The target is a baseplate assembly protein from Gammaproteobacteria, or possibly one domain of it. Its site combines the face of a helix with a neighbouring strand, offering both side chains and backbone groups to a binder.

Target sequence: MHGVDRYSGRVLDDVEHVKQSIKDILTTPIGTRVQLRAYGSRLFEYIDKPMNNENVIQIILASAEAIDTWEPRVKLTRVLPTVSDSGRLNIDVEFTYQPNGKPAQLRGVML

The starting design is a helical minibinder of 72 residues: QQQQQLELSDDLKVLIEMANYMFIYFLNDPKSPKYKAAKKGLKRMAKTSPKYAKRIEEMLEDPEAFFASLAQ

Folding the sequences together gives this model.
């Protein structure tokens, strides 16, 4: 439990900020952030392709590498790619939020 | 158009599990419980899924070369 102040809700919301960060990392193509061109993920290389034996490994590893590189407050424990009803790539992520050691998840990251 | 994209084959499910163990193995400290559990899981999968055994063994022997080959 963090100390109480007028922003105690912000402290309790730090996991939610991390979820937003993960979503931003996965949905930002590398090279498109003007002042940080390396930021983001390679996932957009795979959005036009059917999920198959070759690219499913690349999707999972690209997701894990991007999150590990750009969001140090999480320790990633699972990546689950699926394809939505509309044919869009969906990524579900499970992780440990390191400041409190508790598990968390982010579902429905659509690309 | 078939809804093939909504259903995962048994092969894809195995590959998803395998890739999850692989990134945990690659991104975690060799002394950590997560690394050790991922290594054990990959060795088990190599025995139960002969189709993927060579790929798993190649990754375990040289993870950096394996991940570099996927980026190409």
């Amino acid at each position: 439990m963090h100390g109480v102040d007028r922003y105690s809700g912000r402290v309790l919301d730090d996991v939610e900020h991390v979820k937003q960060s993960i979503k931003d990392i996965l949905t930002t193509p590398i090279g498109t952030r003007v002042q940080l061109r390396a930021y983001g993920s390679r996932l957009f290389e795979y959005i036009d392709k059917p999920m198959n034996n070759e690219n499913v490994i690349q999707i999972i590893l690209a997701s894990a590498e991007a999150i590990d590189t750009w969001e140090p407050r999480v320790k990633l424990t699972r990546v689950l790619p699926t394809v939505s009803d509309s044919g869009r790539l969906n990524i579900d992520v499970e992780f440990t939020y390191q400041p409190n050691g508790k598990p968390a998840q982010l579902r429905g990251v659509m690309l | 158009q078939q809804q093939q994209q909504l259903e995962l084959s048994d092969d894809l499910k195995v590959l998803i599990e395998m890739a999850n163990y692989m990134f945990i193995y690659f991104l975690n400290d060799p002394k950590s419980p997560k690394y050790k559990a991922a290594k054990k899981g990959l060795k088990r999968m190599a025995k139960t899924s002969p189709k993927y055994a060579k790929r798993i063994e190649e990754m375990l022997e040289d993870p950096e070369a394996f991940f570099a080959s996927l980026a190409q």

All structures and outcomes here are computed rather than measured, so real binding may differ. Each mutant carries several swaps in the binder and is compared with the incumbent, the best design so far, from which it is made.

## Mutant 1

What do Leu6Met, Met18Phe and Ile24Gly do together?

They bring a large predicted loss, with no reliable placement of the binder. Originally, Leu6 lies against target Val83, Ser84 and Asp85, Met18 against target Ile57, and Ile24 against target Thr77. Glycine removes a packing side chain and may also loosen the binder's first helix.

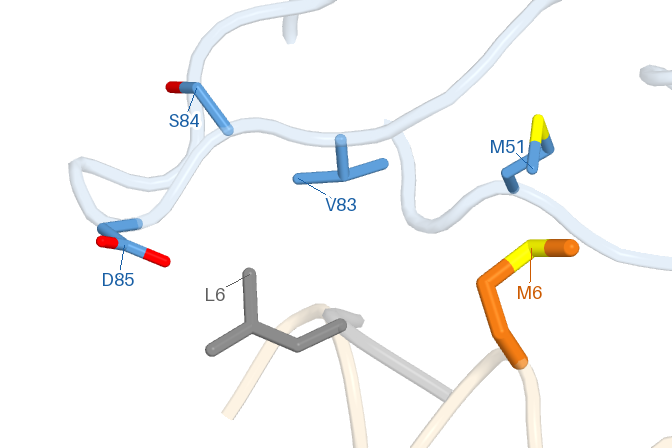
Leu6Met is overlaid on the earlier pose near target Val83, Ser84 and Asp85, with the old side chain gray, the new one orange and target residues blue. Here and below, any dashes link polar atoms that lie close in one sampled model; only those that persist from model to model count as bonds in the text.

## Mutant 2

How does the first helix respond to Ile16Gln, Ala19Leu and Leu27Pro?

The predicted effect is strongly negative, and the pose is uncertain. Ile16 normally sits among target Val56, Ile60, Leu80 and Pro81, an oily setting for polar glutamine. Leucine may crowd the space Ala19 fills beside target Ile57 and Ile60, while proline could distort the helix.

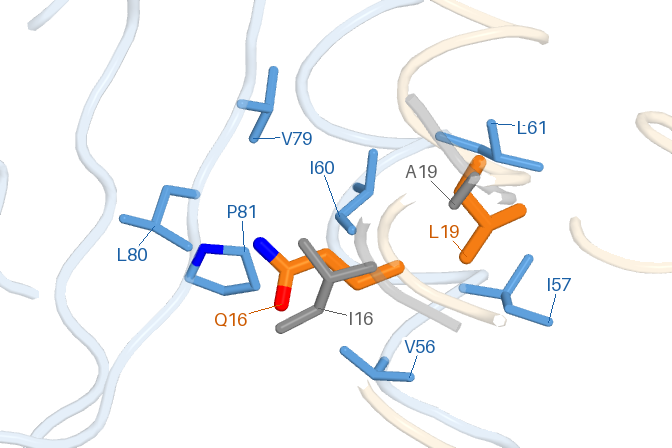
Ile16Gln and Ala19Leu are overlaid on the earlier pose beside target Val56, Ile57, Ile60 and Leu80.

## Mutant 3

What follows from Gln5Leu, Phe23Tyr and Leu27Phe?

The modelled interface deteriorates sharply. Tyr23 gains a hydrogen bond to target Asp68 but gives up phenylalanine's packing against target Ile60, Arg78 and Val79. Phe27 meets target Glu65 in place of Ala64 and Asp68, and its backbone bond to target Lys75 disappears. Leu5 reaches target Ser84, apparently too little compensation.

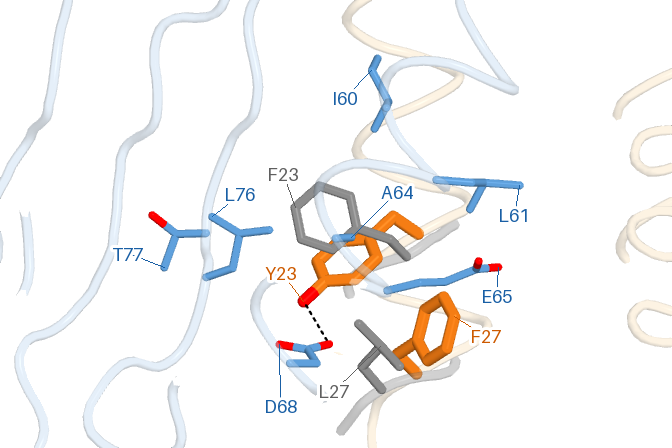
Phe23Tyr and Leu27Phe appear with target Ile60, Ala64, Glu65 and Asp68.

## Mutant 4

How do Asp11Glu and Phe23Gln fare?

The pair is predicted to be highly deleterious, leaving no trustworthy pose. Asp11 only grazes target Asn53, so suspicion falls on removing Phe23, whose ring spans the target's helix and strand.

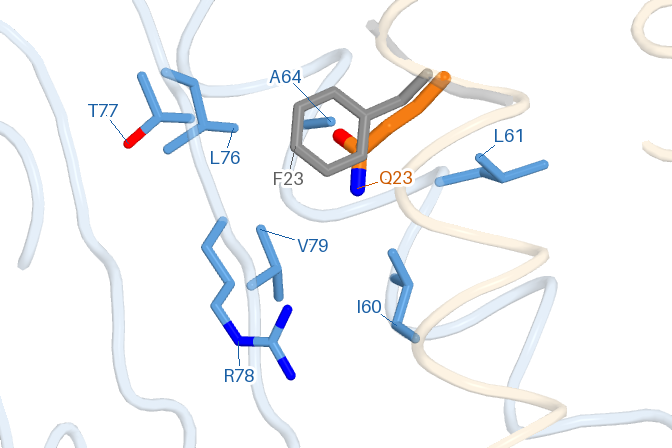
Phe23Gln is superimposed on the earlier pose near target Ile60, Ala64 and Leu76.

## Mutant 5

What happens with Gln5Met, Asp11Val and Leu70Gln?

A large predicted loss follows, and the binder's position is unresolved. Gln5 and Asp11 hardly engage the target, whereas Leu70, in the fourth helix, rests on target Leu61. Glutamine may suit that hydrophobic surface poorly.

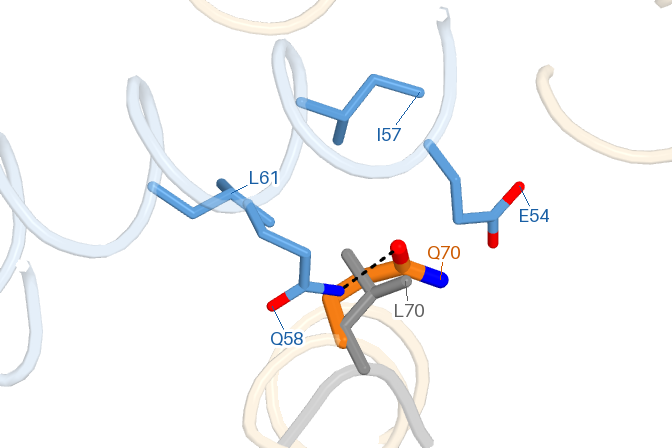
Leu70Gln is shown with target Glu54, Ile57, Gln58 and Leu61.

## Mutant 6

Where do Ile16Tyr, Asn20Ile and Phe23Asp lead?

Their predicted effect is very negative, with no dependable pose to inspect. Isoleucine cannot reproduce the hydrogen bond from Asn20 to the backbone of target Val79. Tyrosine may be too bulky at binder position 16, and aspartate too short to replace Phe23.

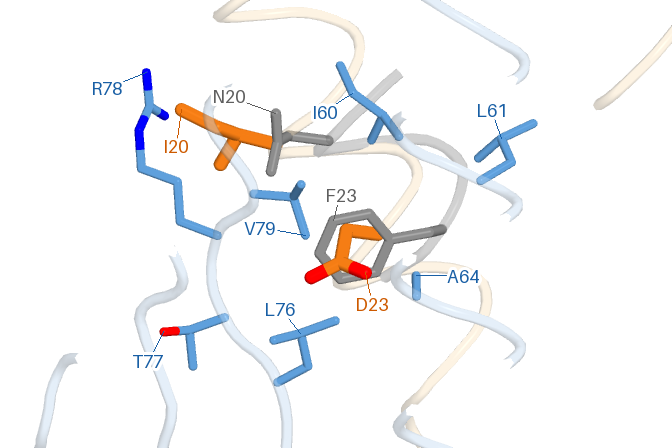
Phe23Asp and Asn20Ile are laid onto the earlier pose beside target Ile60, Arg78 and Val79.

## Mutant 7

What comes of Tyr25Ile with Lys34Arg?

The modelled interface improves, and both swaps enter the new incumbent. In the second helix, Lys34 only brushes the target, but Arg34 lies along target Lys75 and hydrogen-bonds to the backbone of target Leu76. Arginine's reach plausibly outweighs the nearby like charge. Binder Phe26 also gains contact with target Glu65, while binder Phe23 leaves target Ile60 and Val79. Position 25 makes no lasting contact either way but could contribute indirectly.

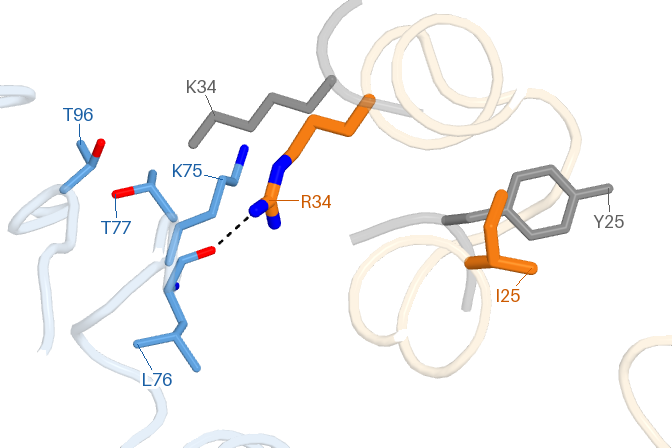
Lys34Arg and Tyr25Ile are shown with target Lys75, Leu76 and Thr77.

## Mutant 8

What is the effect of Gln4Pro and Phe23Arg?

It is a steep predicted loss, without a credible pose. Gln4 has no stable contact in the incumbent, while Phe23 touches target Ala64, Leu76, Thr77 and Arg78. With the new contacts unknown, neither swap can be singled out.

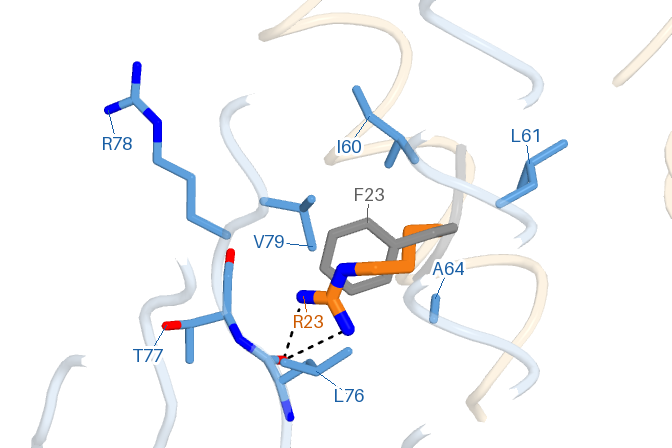
Phe23Arg appears near target Ala64, Leu76, Thr77 and Arg78.

## Mutant 9

How does Phe23Arg fare alongside Phe26Lys?

This combination is predicted to be strongly deleterious. Arg23 hydrogen-bonds to the backbone of target Leu76 and Thr77, but binder Leu12, Ile16 and Leu27 lose contact with target Val56, Ile60 and Asp68, respectively. Lys26 also brings a charge beside hydrophobic target Leu61. These costs may outweigh the new bonds.

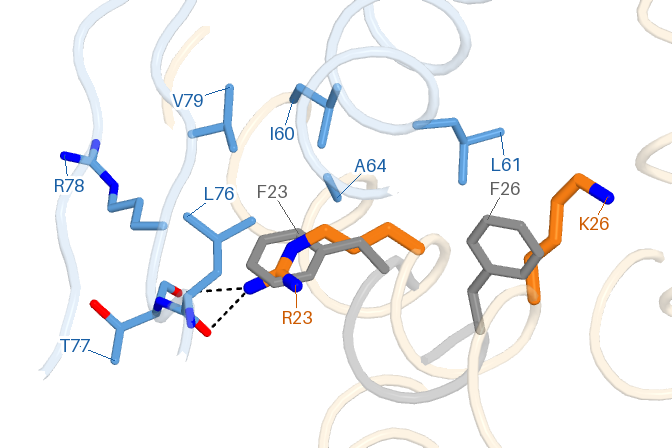
Phe23Arg and Phe26Lys are drawn with target Leu61, Leu76 and Thr77.

## Mutant 10

What about Leu12Tyr, Ile16Val and Phe23Arg?

The result is a predicted gain, and all three carry forward in the incumbent. Tyr12 keeps leucine's contact with target Val56 and adds a hydrogen bond to the backbone of target Pro81. The smaller Val16 retains only target Leu80. Arg23 lies across target Ile60 and Ala64 and bonds to the backbone of target Leu76 and Thr77. Elsewhere, binder Phe26 shifts onto target Leu61, and binder Arg55 forms a salt bridge with target Glu54.

Mutant 9 has the same Arg23 bonds and salt bridge, so the difference probably involves Tyr12, Val16 or keeping Phe26.

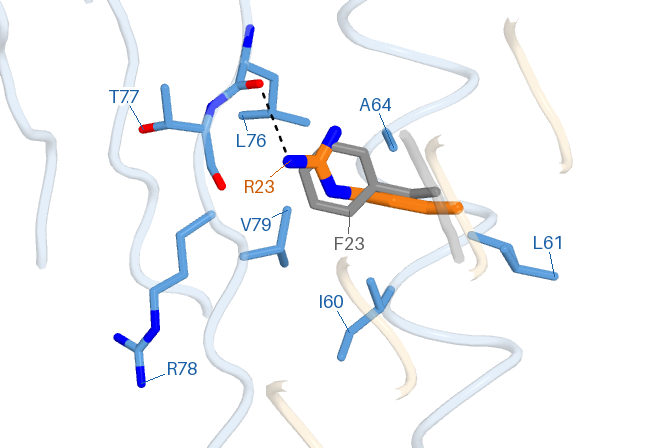
Phe23Arg is shown among target Ile60, Ala64, Leu76 and Thr77.

## Mutant 11

What do Met18Leu, Arg34Lys and Ala71Arg change?

The modelled interface deteriorates severely, and no pose is reliable. Met18 and Ala71 merely skim the target, so losing the bond from Arg34 to target Leu76 is a plausible contributor.

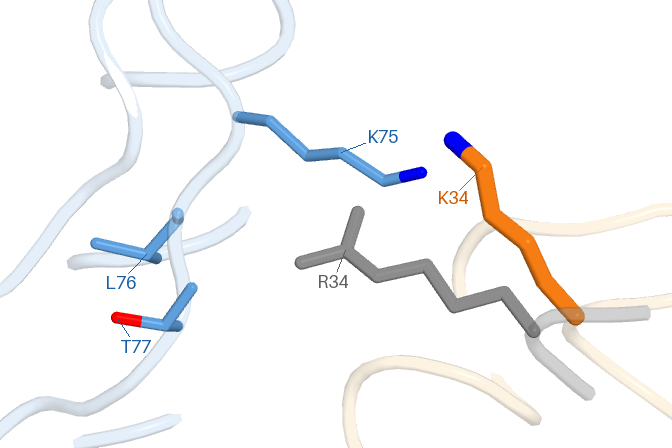
Arg34Lys appears beside target Lys75, Leu76 and Thr77.

## Mutant 12

How does the design take Phe26Ile, Leu27Phe and Leu70Phe?

The predicted effect is strongly negative. Ile26 still meets target Leu61, and Phe27 keeps target Ala64 and Glu65. Phe70 trades target Glu54 for Leu61 and loses its backbone hydrogen bond to target Gln58. These modest changes do not fully explain the drop.

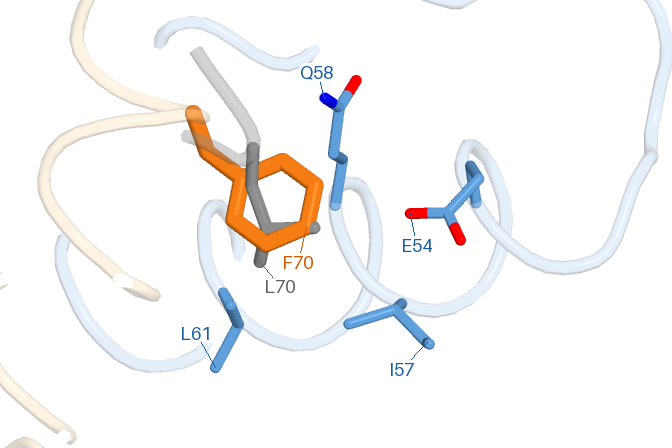
Leu70Phe is shown near target Ile57, Gln58 and Leu61, with the old binder laid onto the new pose.

## Mutant 13

What results from Glu7Arg, Phe26Gln and Leu70Phe?

Together they give a large predicted loss. Gln26 scarcely reaches target Leu61, where phenylalanine packs, and Phe70 again lacks the backbone bond to target Gln58. Either could matter, while binder position 7 stays out of steady contact.

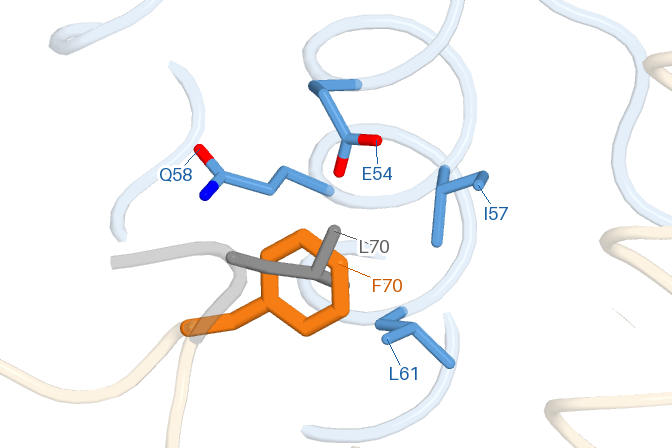
Leu70Phe is drawn with target Glu54, Ile57 and Gln58.

## Mutant 14

How do Gln3Val, Ala19Ser and Arg34Ala play out?

They are predicted to be deleterious, though less drastically. Position 3 remains disengaged, and Ser19 preserves alanine's contacts with target Ile57 and Ile60. Ala34 loses arginine's hold on target Lys75 and Leu76, a likely cost, although serine's polarity could also count.

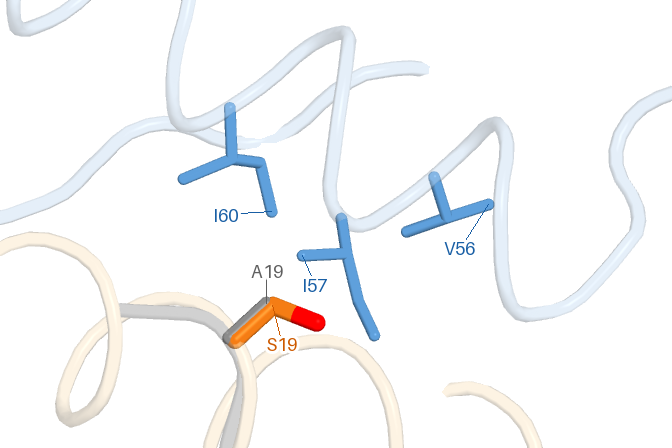
Ala19Ser appears with target Val56, Ile57 and Ile60.

## Mutant 15

What happens when Glu7Tyr accompanies Arg23Asp?

The modelled interface deteriorates greatly. Asp23 still touches target Ile60 and Ala64, but the bonds to the target strand vanish, presumably because a carboxylate cannot donate hydrogen bonds to backbone carbonyls. Tyr7 picks up target Thr82, while binder Leu70 leaves target Glu54 and Ile57.

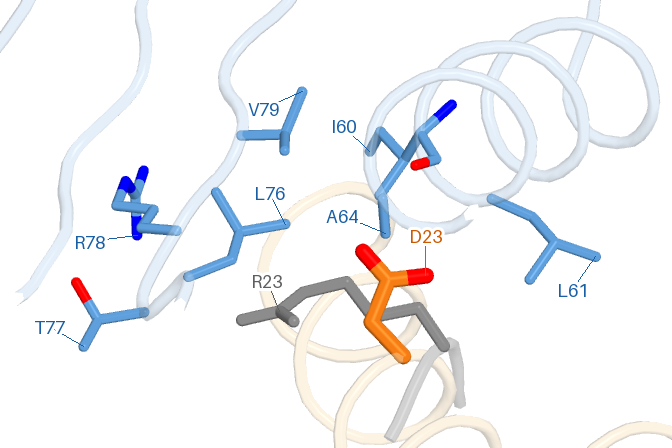
Arg23Asp is shown with target Ile60, Ala64, Leu76 and Thr77.

## Mutant 16

How do Arg23Lys and Arg34Lys compare with the incumbent?

The predicted loss is large. Lys23 bonds to the backbone of target Thr77, but neither lysine bonds to target Leu76, and Lys34 remains near the like charge of target Lys75. Since charge is conserved, arginine's longer reach and branched hydrogen-bonding group appear to matter at one or both positions.

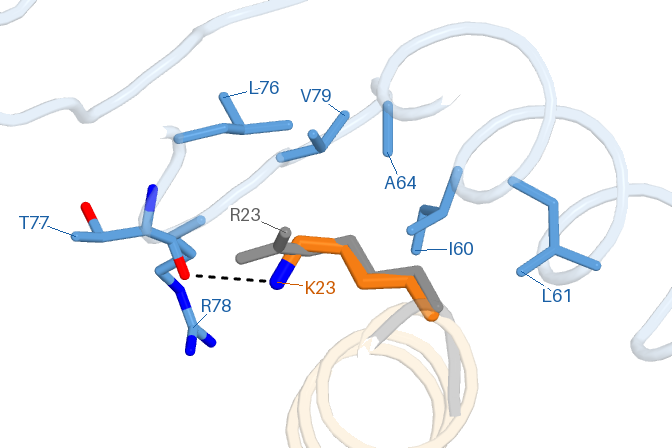
Arg23Lys is drawn beside target Ala64, Leu76 and Thr77.

## Mutant 17

What do Tyr12His, Tyr52Ala and Leu70Met bring?

Their predicted effect is sharply negative, and the binder cannot be placed with confidence. Histidine may fall short of the bond Tyr12 makes to target Pro81, and methionine may alter packing around target Ile57. Binder Tyr52 only grazes target Asn53 but might support the binder's fold.

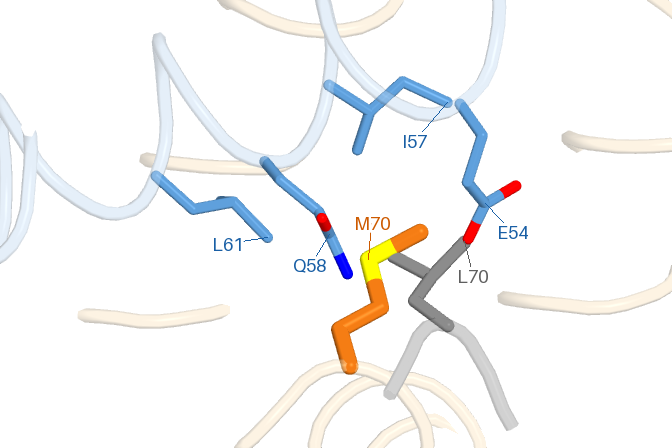
Leu70Met appears near target Glu54, Ile57, Gln58 and Leu61.

## What the predictions favor

Mutant 10 is the best design overall, a large predicted gain over the start. It carries Leu12Tyr, Ile16Val, Phe23Arg, Tyr25Ile and Lys34Arg.

Final sequence: QQQQQLELSDDYKVLVEMANYMRIIFLNDPKSPRYKAAKKGLKRMAKTSPKYAKRIEEMLEDPEAFFASLAQ

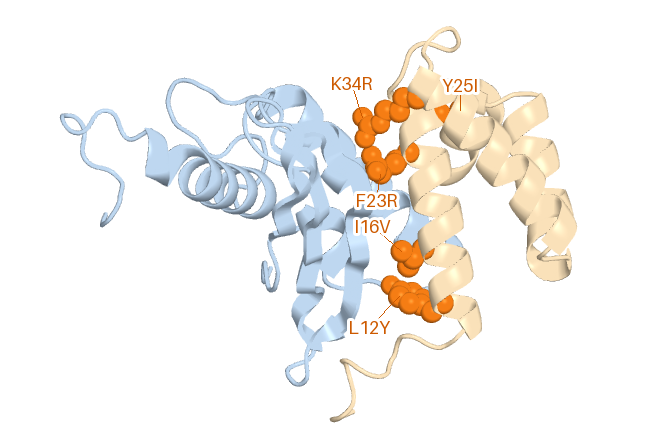
The final complex shows the target in pale blue and the binder in pale orange, with side chains that differ from the start as orange spheres.

Along the target's strand, the predictions favor binder side chains that hydrogen-bond to its backbone: Tyr12 to target Pro81, Asn20 to target Val79, Arg23 to target Leu76 and Thr77, and Arg34 to target Leu76. They also favor hydrophobic cover, with Val16 on target Leu80, a small Ala19 against target Ile57 and Ile60, and Leu15, Met22, Phe26, Leu27, Phe67 and Leu70 along the target's helix. Binder Arg55 supplies a positive partner for target Glu54.

The predictions argue against lysine in place of Arg23 and Arg34, aspartate at 23, polar residues at 26, replacing Leu70, and glycine or proline in the first helix. Because every swap is tested in company, these preferences are inferences, and even Arg23 is favored only in the combination with Tyr12, Val16 and Phe26.